The target was PaREP1 from Pyrobaculum: MGNSVRAEVVRIPLDKIARARLEESKAEVEVAKKFMEAGLLRNAAGKAFQAWKSYLSYLAIKNQDLFHFEGYKQLGKGLAVPRKEWVLAVVPTTMLAAISEKLREREPDVVELTALALILHEYQYNGPDPSGVVSKIPSDEVAKGLLEHFLKKLEEKLSK

The starting design was a 64-residue minibinder: MEELREKLEKILKAFAKGKVTKKIKKMARKLLKELSNYGMNEEAEEFISLLRAIVIEFEEEDDE

Modelled complex:
Amino acid sequence: MGNSVRAEVVRIPLDKIARARLEESKAEVEVAKKFMEAGLLRNAAGKAFQAWKSYLSYLAIKNQDLFHFEGYKQLGKGLAVPRKEWVLAVVPTTMLAAISEKLREREPDVVELTALALILHEYQYNGPDPSGVVSKIPSDEVAKGLLEHFLKKLEEKLSK
Amino acid sequence: MEELREKLEKILKAFAKGKVTKKIKKMARKLLKELSNYGMNEEAEEFISLLRAIVIEFEEEDDE
Repeated sequence: MGNSVRAEVVRIPLDKIARARLEESKAEVEVAKKFMEAGLLRNAAGKAFQAWKSYLSYLAIKNQDLFHFEGYKQLGKGLAVPRKEWVLAVVPTTMLAAISEKLREREPDVVELTALALILHEYQYNGPDPSGVVSKIPSDEVAKGLLEHFLKKLEEKLSK
Repeated sequence: MEELREKLEKILKAFAKGKVTKKIKKMARKLLKELSNYGMNEEAEEFISLLRAIVIEFEEEDDE
């Protein structure tokens, strides 16, 4: 207790982050489409996954009343941020399912599209896998169809 | 990573307080490039994610 160094607590301006996340998602969708046109489907899947994380951050911030995180994220030795703000602003990959579950009653299709985004993320890193062991996408042809479907759905949400 | 965390601290403090100078904007853009070339780990990815959003906000405000 005595002479411990204290971190300064700062608040993330979540309204500014949400604005940035929406713009980031739109930009990443366009990059994903360019990768698809170039036949670089694994790169497209990576951009589609990033676009989805950005969009979830936007949705989570807009619905931040649904989220209850305690504690702080420590940044180095001198700074801490409320954990709620960190999670909503960053959207760690390990939190995607939990975030989408909290949004399920307010935002249609978010749980299902999160599941698809995670499958596309696997494909990004492991490529097609007929065995289903390291990727649930058996071929590049299936990946292309799922990417087209995913990006169309995300574009519909971004155009609202 | 400790030097990168310290730079992120400075940038986040400035952003949180609405007192972002040209020096802070330049530091943020440079840090984002450095992290993008650094290598794969979860902490770096989280820093990249937050920093990208902050840099986008700098550009949105500049464009008015």

The site on the target combined a loop running from Glu8 to Pro13, a helix bearing Lys16, Ile17, Ala20, Arg21 and Glu24, a hairpin from Lys73 to Leu79, and a second helix bearing Trp86 and Val90. The binder met it with helices 1 and 3. All structures and binding outcomes here were predicted, and none came from measurement.

The first step was L8F/L50M. Binder Leu8, in helix 1, had made no lasting contact, while Leu50, in helix 3, lay against target Trp86. Predicted affinity increased, and both swaps were kept. Phe8 reached target Leu75 and Trp86, and Met50 added target Ala89. Either or both may have helped by covering more nonpolar surface.

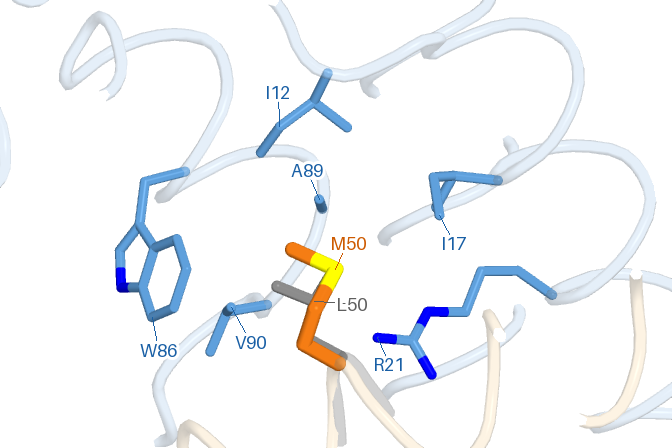
L50M is shown near target Trp86, Ala89 and Val90, with the old side chain gray, the new one orange and target residues blue. Dashes in these pictures mark polar contacts in a single prediction; the description keeps to bonds found in a majority of the models.

F8A/A16D/A53Y/I56V altered four nonpolar contacts: Phe8 with target Leu75 and Trp86, Ala16 with target Val10, Ala53 with target Ile17, and Ile56 with target Ala20 and Glu24. The variant ranked far worse and could not be placed reliably on the target. Lost packing, a charge beside Val10 or crowding by tyrosine could each have contributed.

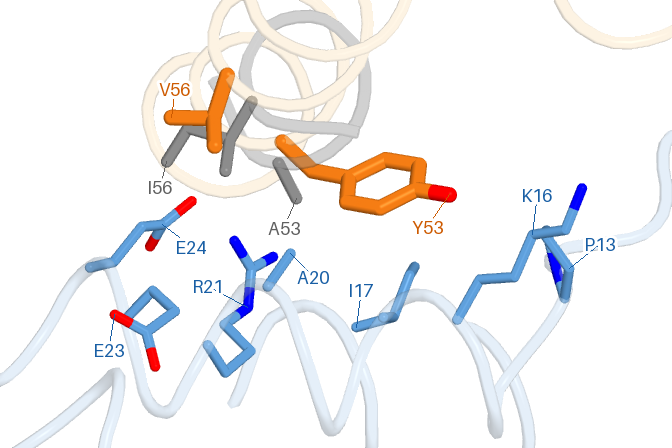
A53Y and I56V are shown with target Ile17, Ala20, Arg21 and Glu24.

In L4E/K17Y, both in helix 1, Leu4 had no stable partner and Lys17 had formed a salt bridge with target Glu8. The pair was predicted to be tolerated but was not kept. Tyr17 hydrogen-bonded to Glu8, perhaps compensating for the bridge, while binder Ala16 left target Val10.

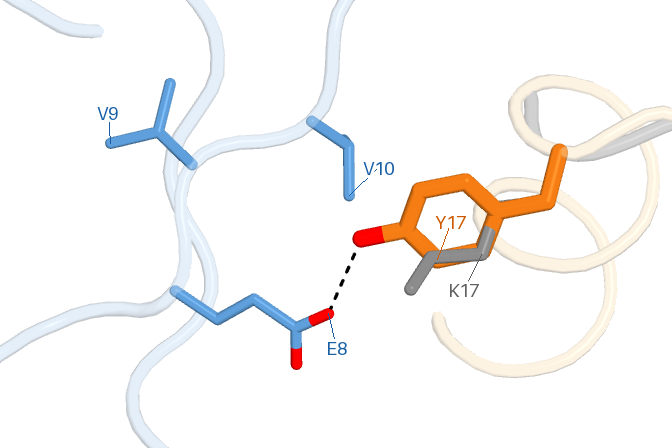
K17Y is shown beside target Glu8, Val9 and Val10.

The next step was M40A/F47Y/R52S/E57Q. Binder Met40 had grazed target Tyr125 and Phe47 had rested on target Trp86; Arg52 had paired with target Glu24 and Glu28, and Glu57 with target Arg19 while touching Lys16. Predicted affinity hardly moved. Tyr47 retained Trp86, Ser52 hydrogen-bonded to Glu24, and Gln57 stayed against Lys16, suggesting that the lost salt bridges were dispensable.

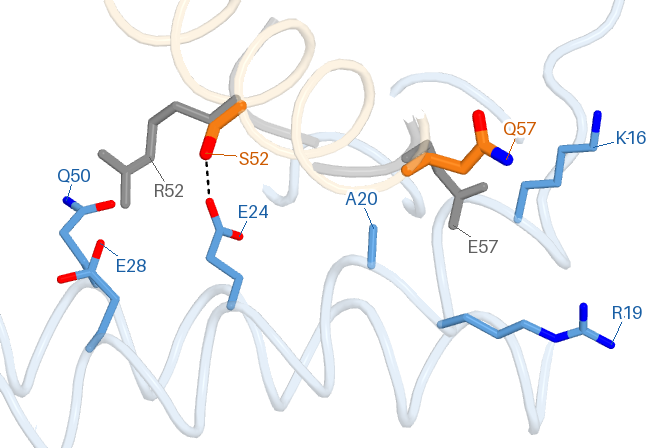
E57Q and R52S are shown with target Lys16, Arg19, Glu24 and Glu28.

L12I/E46H/I56M/E61D replaced Leu12, which lay on target Leu79; Glu46, which bonded to target Lys73 and Trp86; Ile56, over target Ala20 and Glu24; and Glu61, paired with target Lys16. The combination was expected to reduce affinity. Ile12 only brushed the hairpin, His46 packed without either polar bond, and Asp61 lost its partner. These losses may have outweighed the added contact of Met56 with target Glu23.

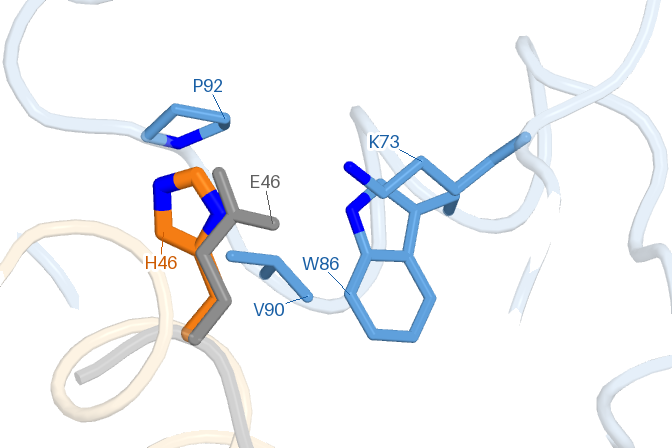
E46H is shown among target Lys73, Trp86, Val90 and Pro92.

E9L/S49L/M50S/R52K followed. Glu9 had touched target Leu79, Ser49 had hydrogen-bonded to target Arg21 and the Val90 backbone, Met50 had covered target Trp86 and Ala89, and Arg52 had held its two salt bridges. The set was predicted to be severely damaging, and no dependable binding mode emerged. Leucine cannot supply serine's side-chain hydrogen bonds, nor serine methionine's nonpolar bulk, though neither swap was isolated.

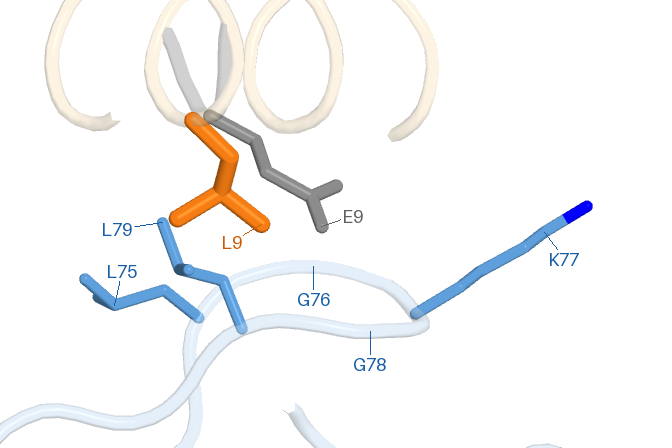
E9L is shown near target Leu75 to Leu79, with the variant laid onto the earlier design's pose.

In R5Y/F15Y/E60L/E61D, Arg5 had no persistent contact, Phe15 lay on target Pro13, Lys16 and Ile17, Glu60 sat near the like-charged target Glu23, and Glu61 paired with Lys16. The variant ranked about level with the best design so far. Tyr15 retained Pro13 and Ile17, and Leu60 packed against target Arg19 and Glu23. Relief of repulsion may have offset the salt bridge that Asp61 lost.

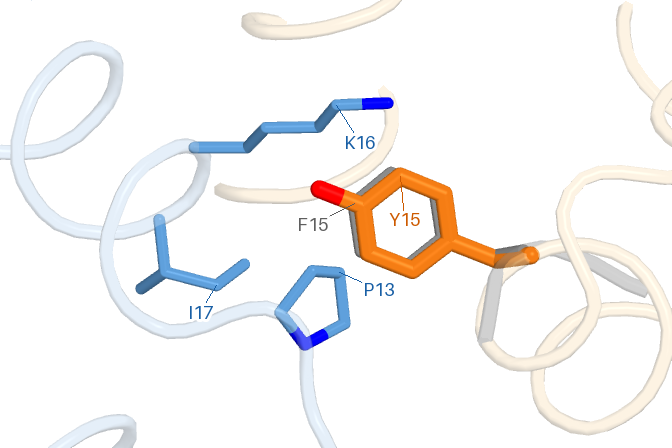
F15Y is shown with target Pro13, Lys16 and Ile17.

F47Y/E57Q revisited two helix 3 positions, where Phe47 touched target Trp86 and Glu57 met target Lys16 and Arg19. Affinity was expected to stay much the same. Tyr47 and Gln57 preserved the packing, again implying that the salt bridge to Arg19 contributed little.

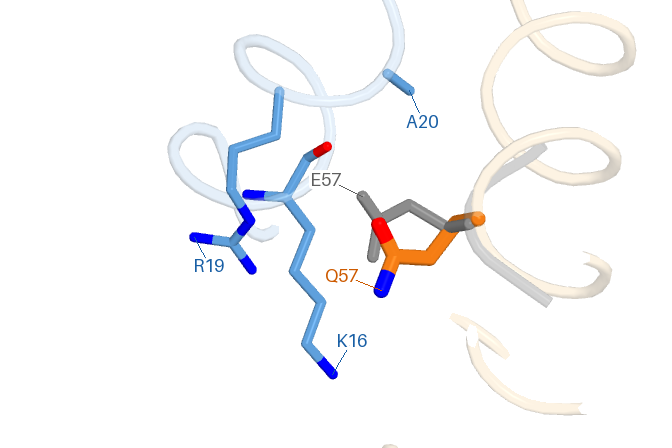
E57Q is shown with target Lys16, Arg19 and Ala20.

F15W/I56W enlarged Phe15, on target Pro13, Lys16 and Ile17, and Ile56, on target Ala20 and Glu24. Predicted affinity decreased. Trp15 added target Ile12, and Trp56 exchanged Glu24 for target Glu23 and Ala27. However, binder Ala16 and Ala53 lost their nonpolar partners, as though the larger rings held these small residues away from the surface.

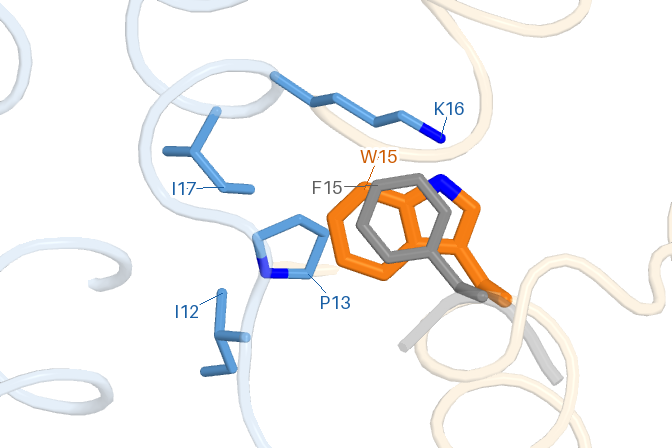
F15W is shown with target Ile12, Pro13, Lys16 and Ile17.

E46L/S49G/E57P/E61Q ran along helix 3. Glu46 had bonded to target Lys73 and Trp86, Ser49 to target Arg21 and Val90, Glu57 to target Arg19, and Glu61 to target Lys16. This step ranked far worse. The binder shifted and all those polar bonds disappeared, although Leu46 and Pro57 found packing contacts. Glycine and proline also tend to destabilize helices, which may have compounded the loss.

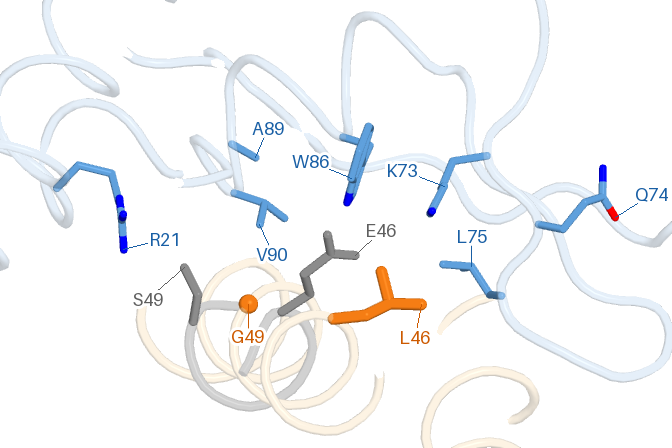
E46L and S49G are shown with target Arg21, Lys73, Trp86 and Val90.

E6Q/I56N changed Glu6, which had no regular target contact, and Ile56, which covered target Ala20 and Glu24. The pair was predicted to be damaging. Gln6 remained unengaged, Asn56 scarcely reached its partners, and binder Met50 and Ala53 each lost a contact. A polar amide probably suited Ala20 less well than isoleucine did.

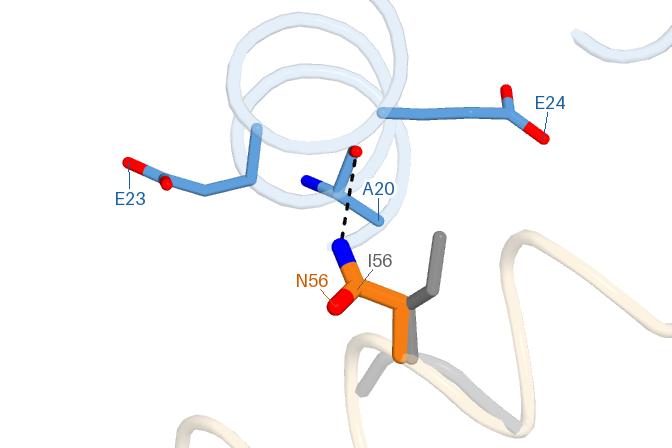
I56N is shown with target Ala20, Glu23 and Glu24.

E6Q/I56E altered the same two residues, unengaged Glu6 and Ile56 over target Ala20 and Glu24. It too was expected to reduce affinity. Glu56 made no lasting contact, and binder Arg52 lost its bridge to Glu24. Repulsion from target Glu23 and Glu24 was plausible, although a cost from the shared E6Q could not be excluded.

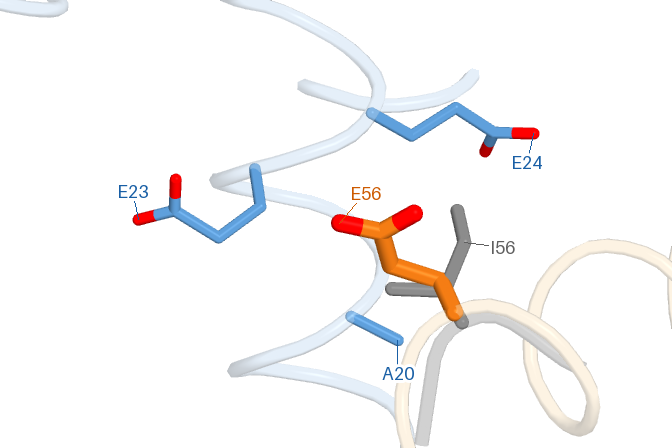
I56E is shown with target Ala20, Glu23 and Glu24.

In R52K/A53Q/E57Y/E61W, Arg52 had paired with target Glu24 and Glu28, Ala53 had touched target Ile17, and Glu57 and Glu61 had engaged target Arg19 and Lys16. The design ranked worse. Lys52 sat unpaired near the positive target Lys47, Gln53 left Ile17 and hydrogen-bonded to Glu24, Tyr57 moved onto target Ala20, Glu23 and Glu24, and Trp61 found no partner. The new contacts apparently did not repay those lost.

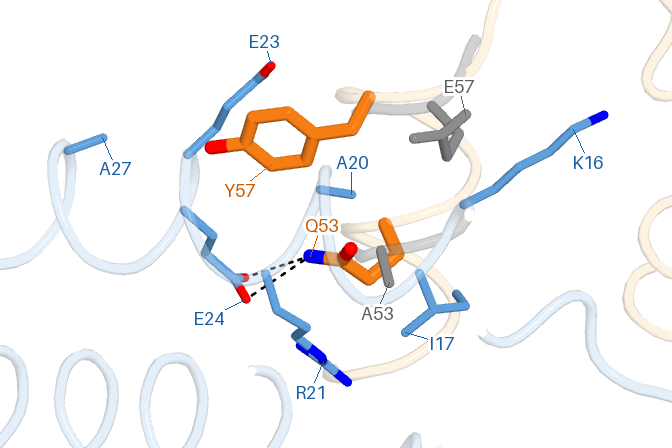
E57Y and A53Q are shown with target Ile17, Ala20, Arg21, Glu23 and Glu24.

F8Q/E9Q replaced neighbors in helix 1: Phe8, against target Leu75 and Trp86, and Glu9, against target Leu79. Predicted affinity fell sharply. Gln9 gained hydrogen bonds to the hairpin backbone, but Gln8 made no stable contact and binder Phe47 left Trp86. Disruption of this aromatic cluster was the likelier cause.

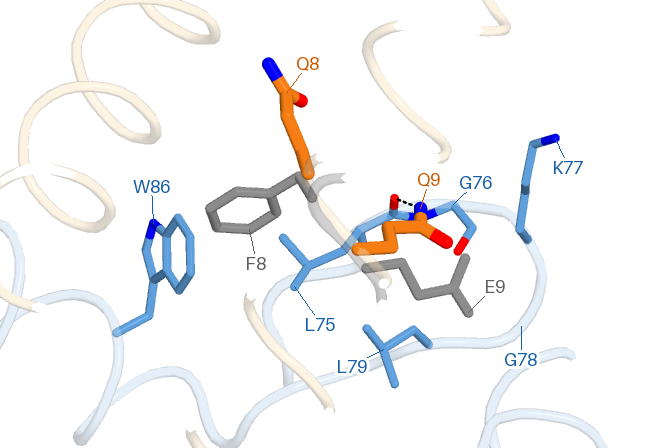
E9Q and F8Q are shown with target Leu75, Gly76, Leu79 and Trp86.

K17Y/E57V exchanged Lys17, paired with target Glu8, and Glu57, which touched target Lys16 and bridged to Arg19. The step was expected to enhance affinity, and both swaps entered the best design so far. Tyr17 hydrogen-bonded to Glu8 and also packed on it and on target Val10, while Val57 stayed against Lys16. Added nonpolar packing may explain the gain, but K17Y had brought none alongside L4E and could not be credited alone.

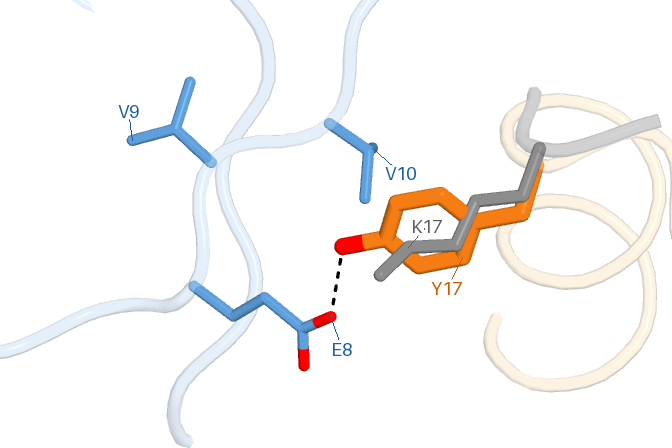
K17Y is shown with target Glu8, Val9 and Val10.

In E9Q/I54M, Glu9 had rested on target Leu79 and Ile54, in helix 3, had no steady partner. Both were predicted to be tolerated, without a gain, and were set aside. Gln9 kept Leu79 and hydrogen-bonded to the target Leu75 backbone, while Met54 stayed unengaged. This pointed to F8Q as the main liability in F8Q/E9Q.

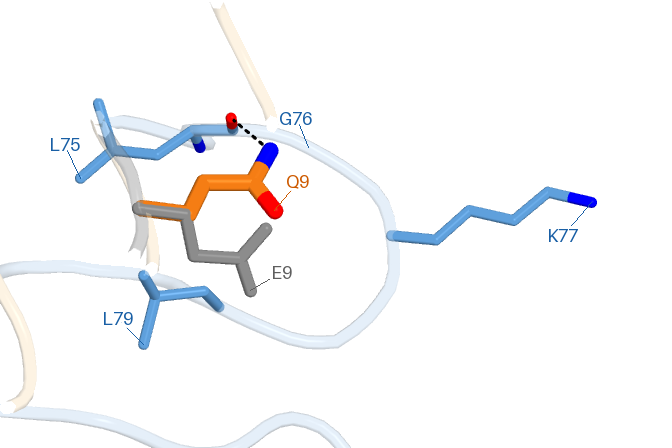
E9Q is shown with target Leu75, Gly76, Lys77 and Leu79.

K13E/A53E changed Lys13, which paired with target Glu8 and touched Leu79, and Ala53, which sat against target Ile17 and Arg21. The variant ranked far worse, with no trustworthy placement. Glu13 would have faced a like charge, and Glu53 would have pushed a larger, charged group toward Ile17; either might have been responsible.

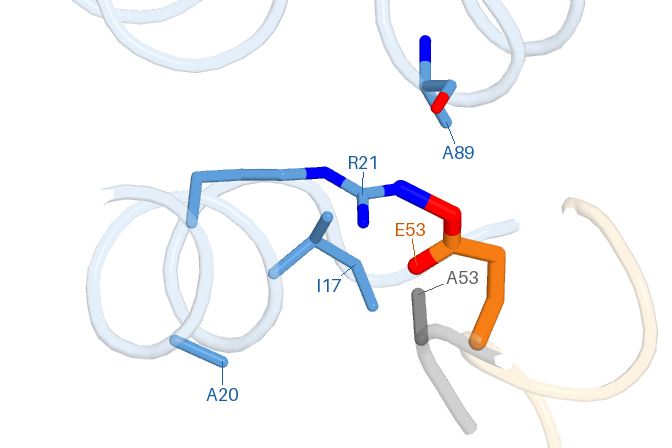
A53E is shown with target Ile17, Ala20, Arg21 and Ala89.

F8Y/F15G altered both phenylalanines of helix 1, Phe8 on target Leu75 and Trp86 and Phe15 on target Pro13 and Ile17. A large decrease in affinity was predicted. Tyr8 only skimmed Trp86 and Gly15 lost its contacts. Two nonpolar anchors seemed to weaken together, so the cost of the added hydroxyl alone remained unknown.

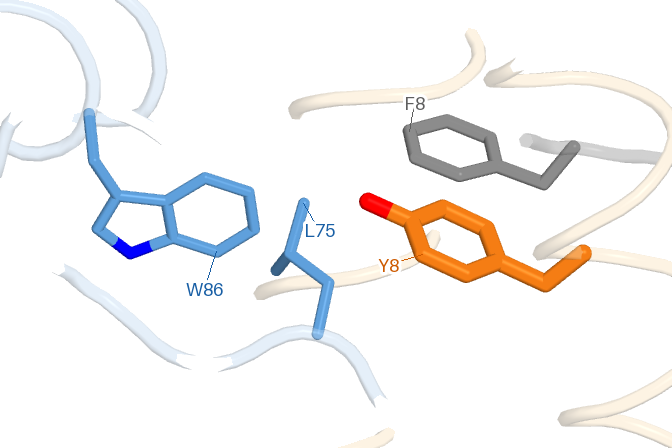
F8Y is shown with target Leu75 and Trp86.

M40E/I54M/E60I/E64Q involved peripheral residues. Met40 and Glu64, in loops, and Ile54 had no lasting contacts, while Glu60 grazed target Arg19, Ala20 and Glu23. The set was predicted to be advantageous and was kept. Ile60 packed against Arg19, Glu40 and Gln64 lightly touched target Tyr125 and Arg19 respectively, and Met54 stayed unengaged. Binder Met50 also reached target Ile17. Replacing an acid near Glu23 with a nonpolar side chain may have helped, though no swap was isolated.

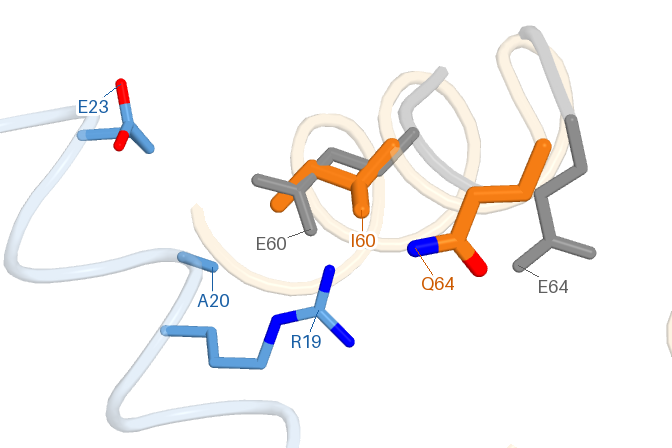
E60I and E64Q are shown with target Arg19, Ala20 and Glu23.

That variant was the best overall, carrying L8F/K17Y/M40E/L50M/I54M/E57V/E60I/E64Q. It ranked far better than the start, with a confidently predicted interface. Its sequence was: MEELREKFEKILKAFAYGKVTKKIKKMARKLLKELSNYGENEEAEEFISMLRAMVIVFEIEDDQ

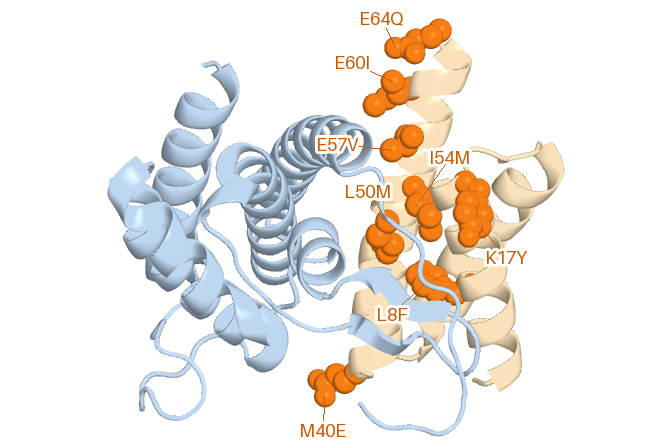
The whole final complex is shown with the target pale blue, the binder pale orange and side chains that differ from the start as orange spheres.

Overall, the predictions favored a nonpolar core: binder Phe8 and Met50 around target Trp86, with Phe or Tyr at binder position 47, and Phe or Tyr at 15 against target Pro13 and Ile17. Along the target's Lys16 to Glu24 helix, they favored a small Ala53 and a branched Ile56, since every variant altering either ranked worse, although always with other swaps. Binder Tyr17, Val57 and Ile60 suited the edges.

The favored designs also retained binder Lys13 opposite target Glu8, Glu46 bonded to target Lys73 and Trp86, and Ser49 bonded to target Arg21 and Val90. The salt bridges from binder positions 52, 57 and 61 appeared more negotiable. The predictions argued against shrinking the aromatic anchors or making position 8 polar, crowding positions 53 and 56, placing acids opposite target Glu8, Glu23 or Glu24, and putting glycine or proline into the contacting helices.